Student: A methionine on one of the target's loops meets both a helix and a loop of our 66-residue minibinder. The target is an archaeal HTH asnC-type domain-containing protein.

Its sequence is: MKTNRDIEILRILENDARISEKDIATMLGASEADIKKQIERLRKEKIIKKFKTVIDWRKAGEHEVNAVIQAKVVPQERAGFERTCREISKDPRVRGVYVATGDYDLMLFVEGKNIDEISEFVTDKLAPKKEIVGTNTHIIMKVFKRDGEMFIDDEVKRLKVSL

The starting binder is: GAAERERFRVFKEEHREANRLVNRVRKAGITNVSIPLKFGPGDEPEVSRQKTAAIRAKVDAILAAN

Backbone model:
């Protein structure tokens, strides 16, 4: 059974997954033992899926290319959306798979080591599927914010225009 | 058949080139443009080529203006 306390704990952890149970307890006026039990239950119930780290890979020296890829599925194959999505989800380059409204049926978030990997995903993993009849790739030119986190390099933004 | 294989071969080649063209804009740091990459795996070869040619023209214009 979800409680108001559950939502408060989830909000805190969403903002800082490494916060201690002691600190959460202090913030919420609860015992550390109760917070620990609540978090254990939230994990067992799979309300908490995992703890992850948000990483700025560019600052770590890795230069990735990000894309949003839309795919159109033939009408007679729409009953198979789940299978198609599950198959697409197996590729580690795919960071998100959504069935969404609009002119296209699938919205995919894909990260590649370089631009060729983005194109190869579309041509080798997506387009060969018989149910896929159209693709629309959006190469992400710049990431400002993702997962609630700012990705702008303040040093780059402060660079002067040469005269 | 053979026609389908040719359509897909050209689609793959043209899609890769179009992505590389758009990547030139991204690497140049130009962020205020939209360049759609709408390719269908069943497009006739000439349609695929025309799409890449249109993208090339747009990329050239963007790079020349910046």
């Amino acid at each position: 059974m979800k409680t108001n306390r559950d939502i408060e704990i989830l909000r805190i952890l969403e903002n800082d997954a490494r916060i201690s149970e002691k600190d959460i307890a202090t913030m919420l006026g609860a015992s550390e033992a109760d917070i620990k039990k609540q978090i254990e239950r939230l994990r067992k119930e799979k309300i908490i899926k995992k703890f992850k780290t948000v990483i700025d890979w560019r600052k770590a020296g890795e230069h990735e290319v990000n894309a949003v890829i839309q795919a159109k599925v033939v009408p007679q194959e729409r009953a198979g959306f789940e299978r198609t999505c599950r198959e697409i989800s197996k590729d580690p380059r795919v960071r998100g798979v959504y069935v969404a409204t609009g002119d296209y049926d699938l919205m995919l978030f894909v990260e590649g080591k370089n631009i060729d990997e983005i194109s190869e995903f579309v041509t080798d993993k997506l387009a060969p599927k018989k149910e896929i009849v159209g693709t629309n790739t959006h190469i992400i030119m710049k990431v400002f914010k993702r997962d609630g986190e700012m990705f702008i390099d303040d040093e780059v933004k402060r660079l002067k225009v040469s005269l | 058949g053979a026609a389908e294989r040719e359509r897909f071969r050209v689609f793959k080649e043209e899609h890769r080139e179009a992505n590389r063209l758009v990547n030139r804009v991204r690497k140049a740091g130009i962020t205020n443009v939209s360049i759609p990459l709408k390719f269908g795996p069943g497009d006739e070869p000439e349609v695929s080529r025309q799409k890449t040619a249109a993208i090339r023209a747009k990329v050239d214009a963007i790079l020349a203006a910046n």

How do they fit together?

Tutor: That methionine is M141. The binder's first helix runs along the target's helix around S119 and T123 and on to M141, while a binder loop pairs backbone to backbone with the target's strand at T135 and T137. All structures and binding effects here are computed, not measured, and may be mistaken.

Student: In the first trial, does F39->L reduce the binder's affinity?

Tutor: Yes, predicted affinity falls sharply, so the starting design remains the current lead. In the binder's loop, F39 hydrogen-bonds through its backbone to target T135, whereas leucine hardly reaches that residue. Binder T31 also loses target M141. Leucine has the same backbone atoms, so the ring may help hold the loop in position for pairing.

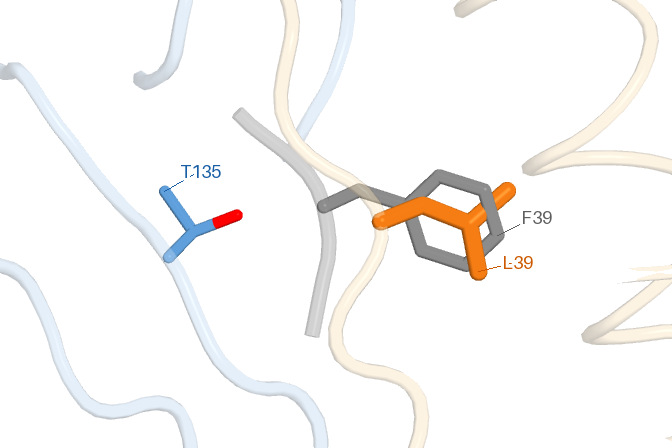
F39->L beside target T135, with the old side chain gray, the new one orange and target residues blue. Each close-up shows one of several predicted models, with close polar atoms joined by dashes; only those that persist from model to model count as bonds in the text.

Student: Do H15->F and F39->Y together make the binder less effective?

Tutor: No, it is modelled as about equally effective, and neither is kept. On the binder's helix, phenylalanine gives up histidine's hydrogen bond to target S119 but extends its packing to T137. Binder R16 replaces K12 in the salt bridge to target D124. Tyrosine at 39 preserves the T135 pairing, consistent with a preference for a ring there.

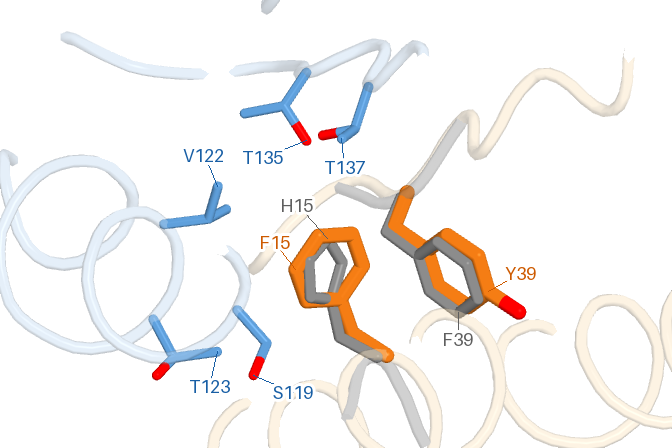
H15->F and F39->Y with target S119, V122, T123, T135 and T137.

Student: Should L37->I be considered a gain-of-binding change?

Tutor: Yes, it gains predicted binding and joins the current lead. This loop residue keeps its backbone bond and packing with target T137, though it loses I139. The contacts don't explain the gain. Possibly isoleucine, which branches close to the backbone, favors the extended shape that strand pairing needs.

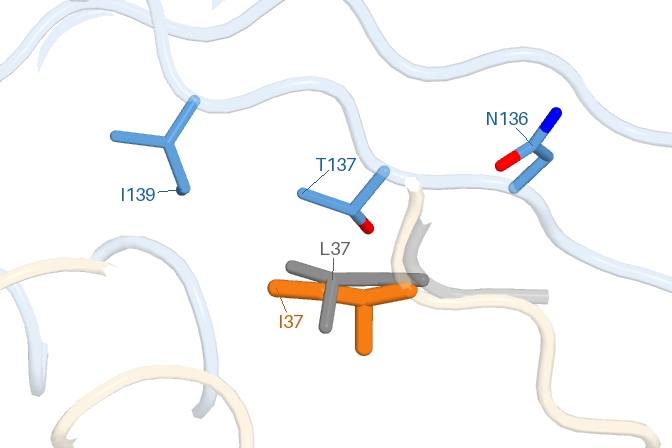
L37->I with target N136, T137 and I139.

Student: Is the variant with F8->M and N19->L worse at binding than the current lead?

Tutor: Yes, it is predicted to be worse, and both helix changes are dropped. Binder F8 rests against target A127 and P128, while methionine only grazes T123 and P128. Leucine at 19 adds target I118 and I139 to asparagine's contacts with I115 and S119. Losing the ring's packing may be the cost, but this trial cannot separate the two.

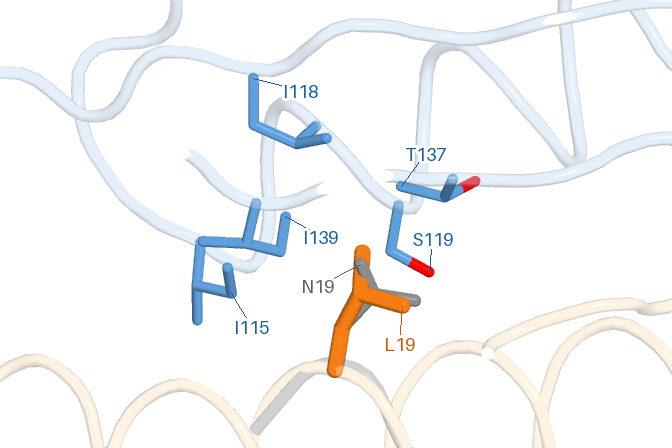
N19->L with target I115, I118, S119, T137 and I139.

Student: If we introduce I35->E, should we expect an improvement?

Tutor: No, expect a decline, so isoleucine stays. This loop residue only brushes target T137, and glutamate finds no lasting contact. With so little lost at the interface, I would infer that the hydrophobic side chain supports the binder's own loop.

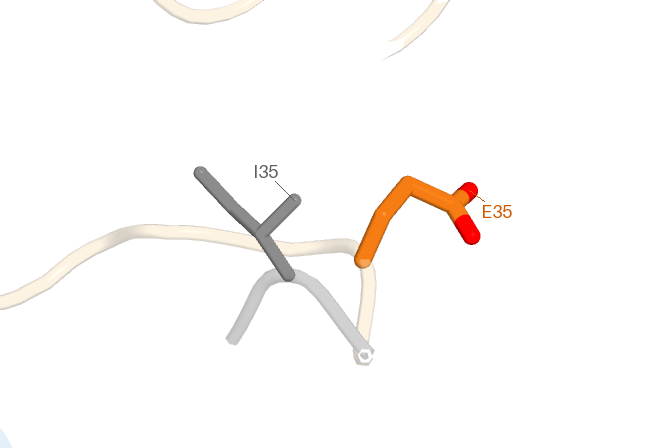
I35->E, with no target residue near enough to draw.

Student: Does K38->I reduce affinity?

Tutor: No, computed affinity is about unchanged, and lysine stays. Either side chain lies against target N136 from the binder's loop, suggesting that this contact needs no charge. Binder R16 loses a salt bridge to target D116 without an evident net cost.

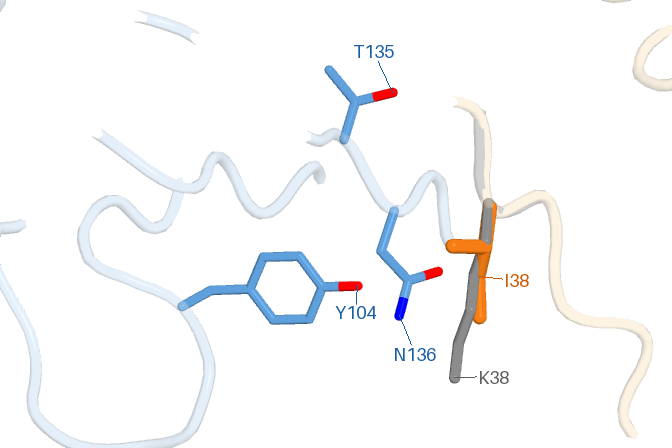
K38->I with target Y104, T135 and N136.

Student: Does G40->N render the binder less effective?

Tutor: No, it is predicted to bind more effectively, so the current lead now carries I37 and N40. Glycine in this loop scarcely meets target V133, whereas asparagine settles against G134. A target glycine leaves its strand's backbone exposed, and covering that surface may be what helps.

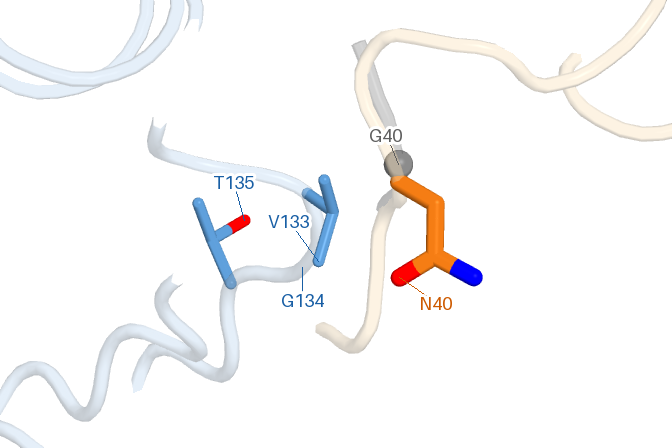
G40->N with target V133, G134 and T135.

Student: Does N19->L on its own count as a gain of binding?

Tutor: No, the predicted effect is neutral, and it is not kept. Leucine retains target I115 and S119 and adds I118, T137 and I139, while binder P36 loses target H138. Wider packing need not mean a better design. This also casts suspicion on F8->M in the earlier pair, although the current lead has changed since.

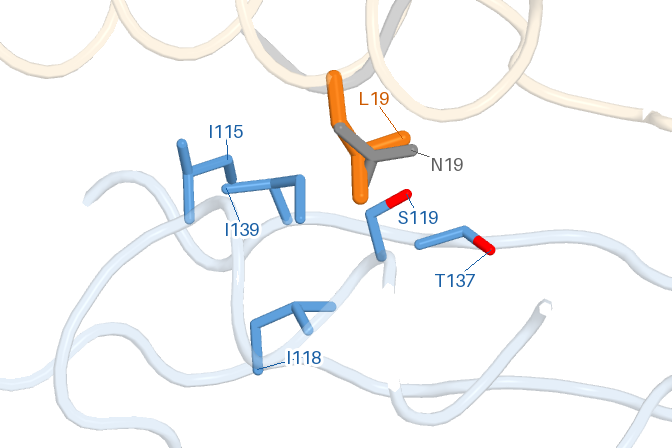
N19->L amid target I115, I118, S119, T137 and I139.

Student: Is V22->Q worse at binding than the current lead?

Tutor: Yes, far worse in the prediction, so valine stays. Both side chains reach from the helix to target I139, and binder P36 again loses target H138. The likely problem is chemical: valine offers isoleucine a compact hydrophobic surface, while glutamine brings a polar amide that is costly to bury.

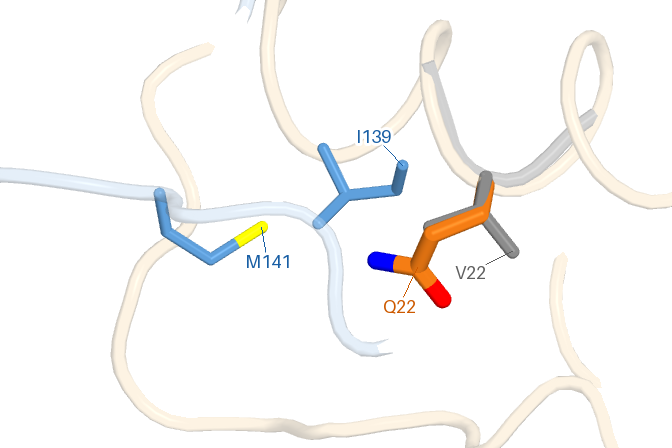
V22->Q with target I139 and M141.

Student: Should we expect R26->L to improve the binder?

Tutor: No, expect weaker binding, and arginine is retained. Either residue at this helix position touches target V65 and M141, so the contacts leave the decline unexplained. Arginine's long, flexible chain may simply fit around the methionine better.

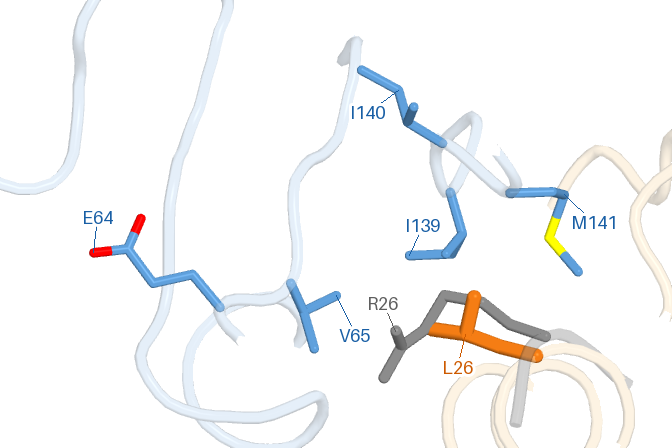
R26->L with target E64, V65, I139, I140 and M141.

Student: Do R20->K and P36->K together reduce affinity?

Tutor: Yes, modelled affinity drops steeply, and both are discarded. On the helix, lysine keeps R20's charge but not its salt bridge to target D116. In the loop, P36 lies against target H138, while its replacement only skims N136. Arginine's broad charged tip and proline's rigidity could each matter, so neither change can take the blame alone.

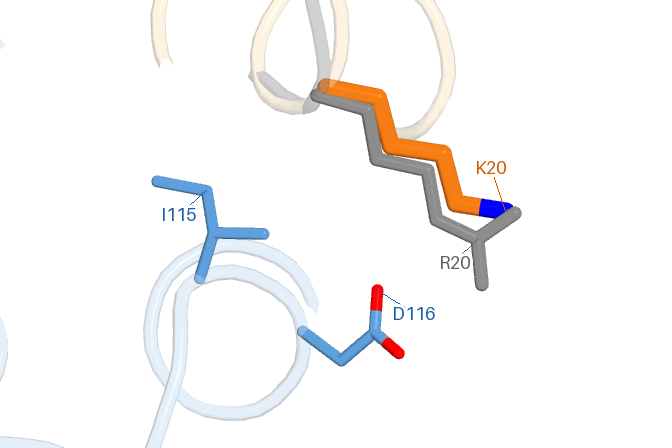
R20->K with target I115 and D116.

Student: Do R16->E and P41->K make the binder less effective?

Tutor: Yes, it is predicted to be less effective, so neither stays. Helix residue R16 loses its salt bridge to target D116 and its backbone hydrogen bond with S119, and glutamate may be repelled by the nearby aspartates. In the loop, lysine trades proline's packing against target A127, I132 and V133 for hydrogen bonds to their backbones and that of K129. Meanwhile, binder F39 loses a bond to target T135, and binder N40 leaves G134. The new bonds apparently fail to offset the combined losses.

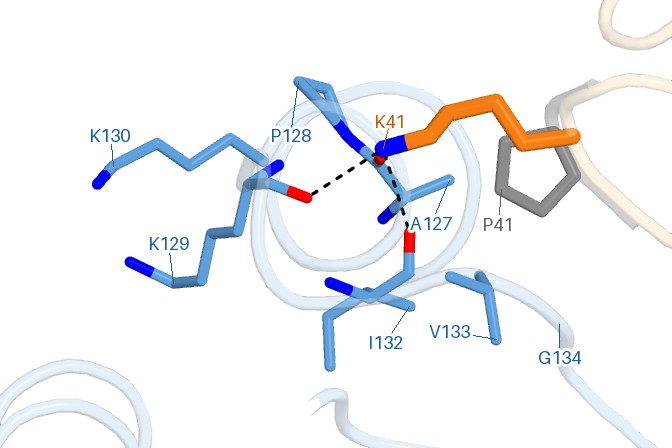
P41->K with the target stretch around A127, K129, I132 and V133.

Student: Is K12->A a gain-of-binding change?

Tutor: No, computed binding is about the same, and lysine stays. Alanine still touches target T123 from the helix, but the D124 salt bridge goes, as do hydrogen bonds from binder H15 and R16 to target S119. Such polar contacts may earn little when water can replace them.

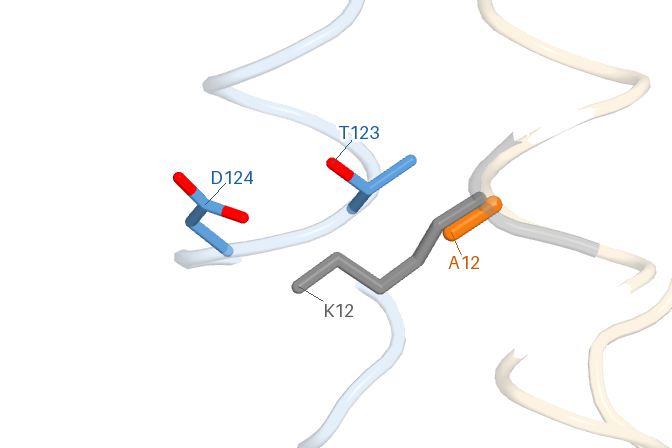
K12->A with target T123 and D124.

Student: Is the variant with H15->Y and T31->Y worse than the current lead?

Tutor: No, it is predicted to bind better, and both changes are carried forward. On the helix, Y15 loses histidine's hydrogen bond to target S119, keeps the packing, and both touches and hydrogen-bonds to T137. In the loop, Y31 adds target F144 to threonine's contacts with M141 and K142. Binder R16 also shifts to target T123 and D124, taking over K12's salt bridge. The hydroxyl at 15 and the ring at 31 are both plausible contributors, but neither is tested alone.

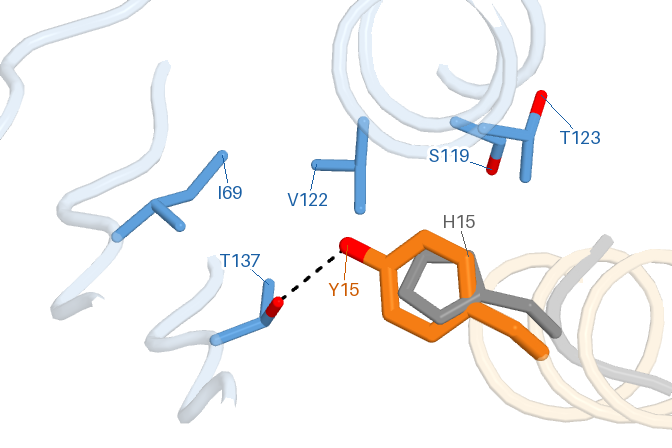
H15->Y with target I69, S119, V122, T123 and T137.

Student: If we introduce F8->M by itself, should the binder improve?

Tutor: No, expect no meaningful change, so phenylalanine stays. Methionine holds target A127 but loses P128. Binder P41 gains target I132, while binder R16 lets go of T123 and D124. Since F8->M and N19->L are each neutral alone, their joint decline may reflect the combination or the earlier design that carries them.

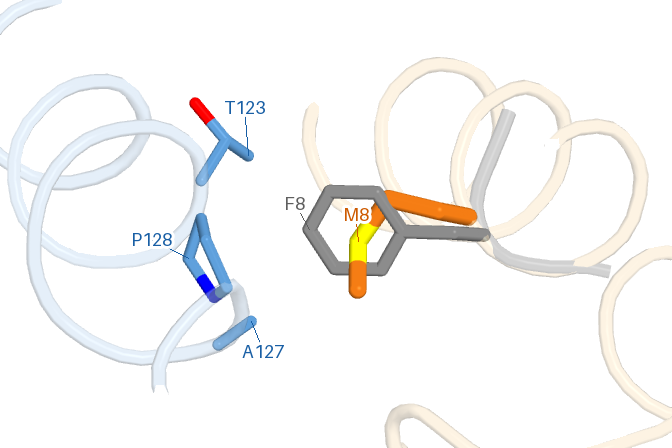
F8->M with target T123, A127 and P128.

Student: Does V33->L reduce affinity?

Tutor: Yes, predicted affinity falls, and valine stays. This loop valine only grazes target M141, while leucine meets V161 near the target's C-terminus. Binder I30 and Y31 also engage that tail, around L159 and K160. The added contacts don't explain a loss, though pinning down a possibly flexible tail could carry a cost.

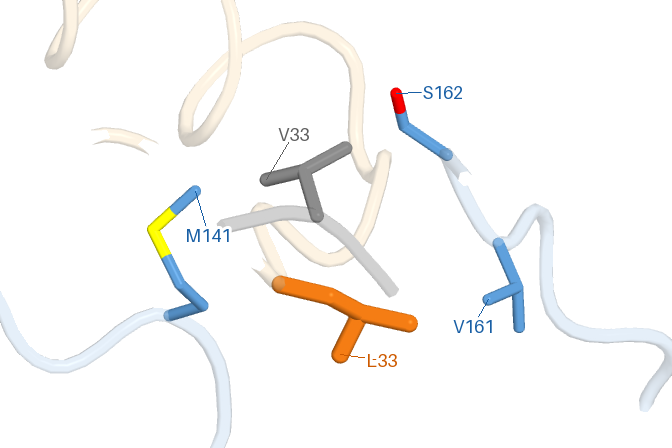
V33->L with target M141, V161 and S162.

Student: Does F11->A render the binder less effective?

Tutor: Yes, it is modelled as less effective, so the ring is retained. F11 reaches from the helix to target A127, whereas alanine makes no stable contact. Binder F39 gains target V122 and A127, perhaps filling the gap, but binder F8, N19 and I37 lose packing with A127, I139 and T137, respectively. F11 may therefore help seat both helix and loop.

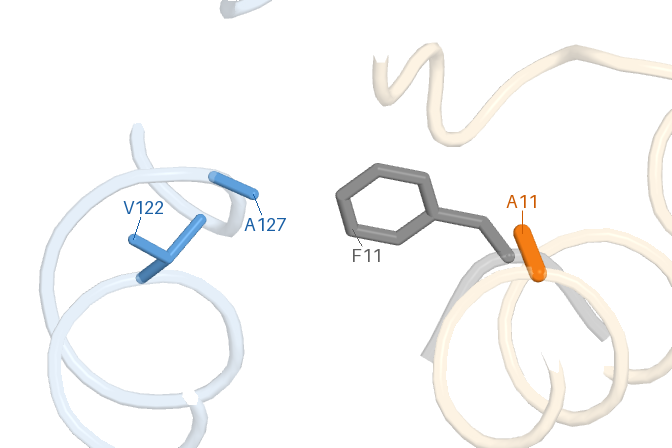
F11->A with target V122 and A127.

Student: Should N40->D be considered a gain-of-binding change?

Tutor: No, it is neutral in the prediction, and asparagine stays. The similarly shaped aspartate rests against target G134 too, suggesting that shape matters more than charge at this loop position.

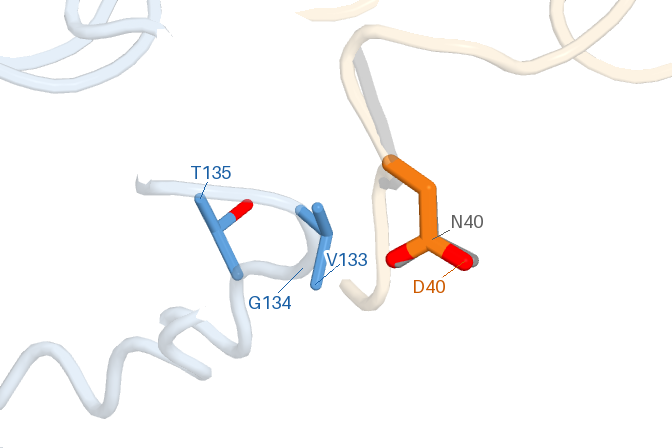
N40->D with target V133, G134 and T135.

Student: Which design comes out best overall?

Tutor: The one carrying H15->Y, T31->Y, L37->I and G40->N. It is predicted to bind far better than the start, and its interface is modelled with confidence.

Its sequence is: GAAERERFRVFKEEYREANRLVNRVRKAGIYNVSIPIKFNPGDEPEVSRQKTAAIRAKVDAILAAN

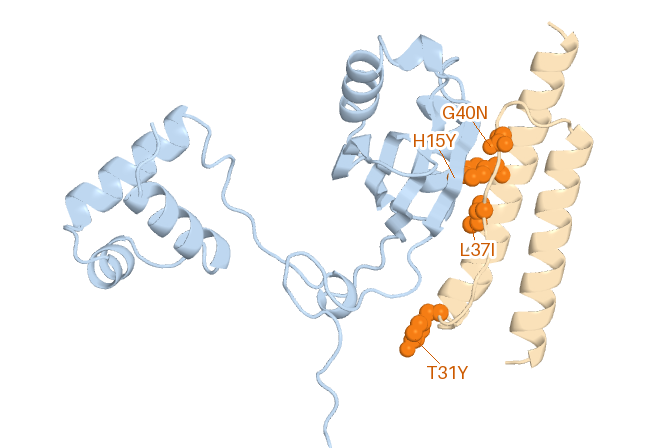
The whole final complex, with the target pale blue, the binder pale orange and side chains that differ from the start as orange spheres.

Student: So what does this target want from a binder?

Tutor: The predictions favor a loop paired with the target's strand at T135 and T137, with isoleucine at binder position 37, an aromatic ring at 39, and asparagine or aspartate at 40. On the binder's helix, they favor a large ring at 11 against target A127, a compact hydrophobic residue at 22 against I139, and arginine at 26 beside M141. Tyrosines at 15 and 31, reaching target T137 and F144, are favored as a pair. Binder positions 8, 12, 19 and 38 tolerate the single changes tried.

The predictions argue most strongly against leucine at 39, glutamine at 22, and lysines at 20 and 36 together. They also disfavor alanine at 11, leucine at 26 or 33, glutamate at 35, R16->E with P41->K, and F8->M with N19->L. Extra contacts alone do not reliably improve predicted binding, so preserve the strand pairing and the hydrophobic fit beside it.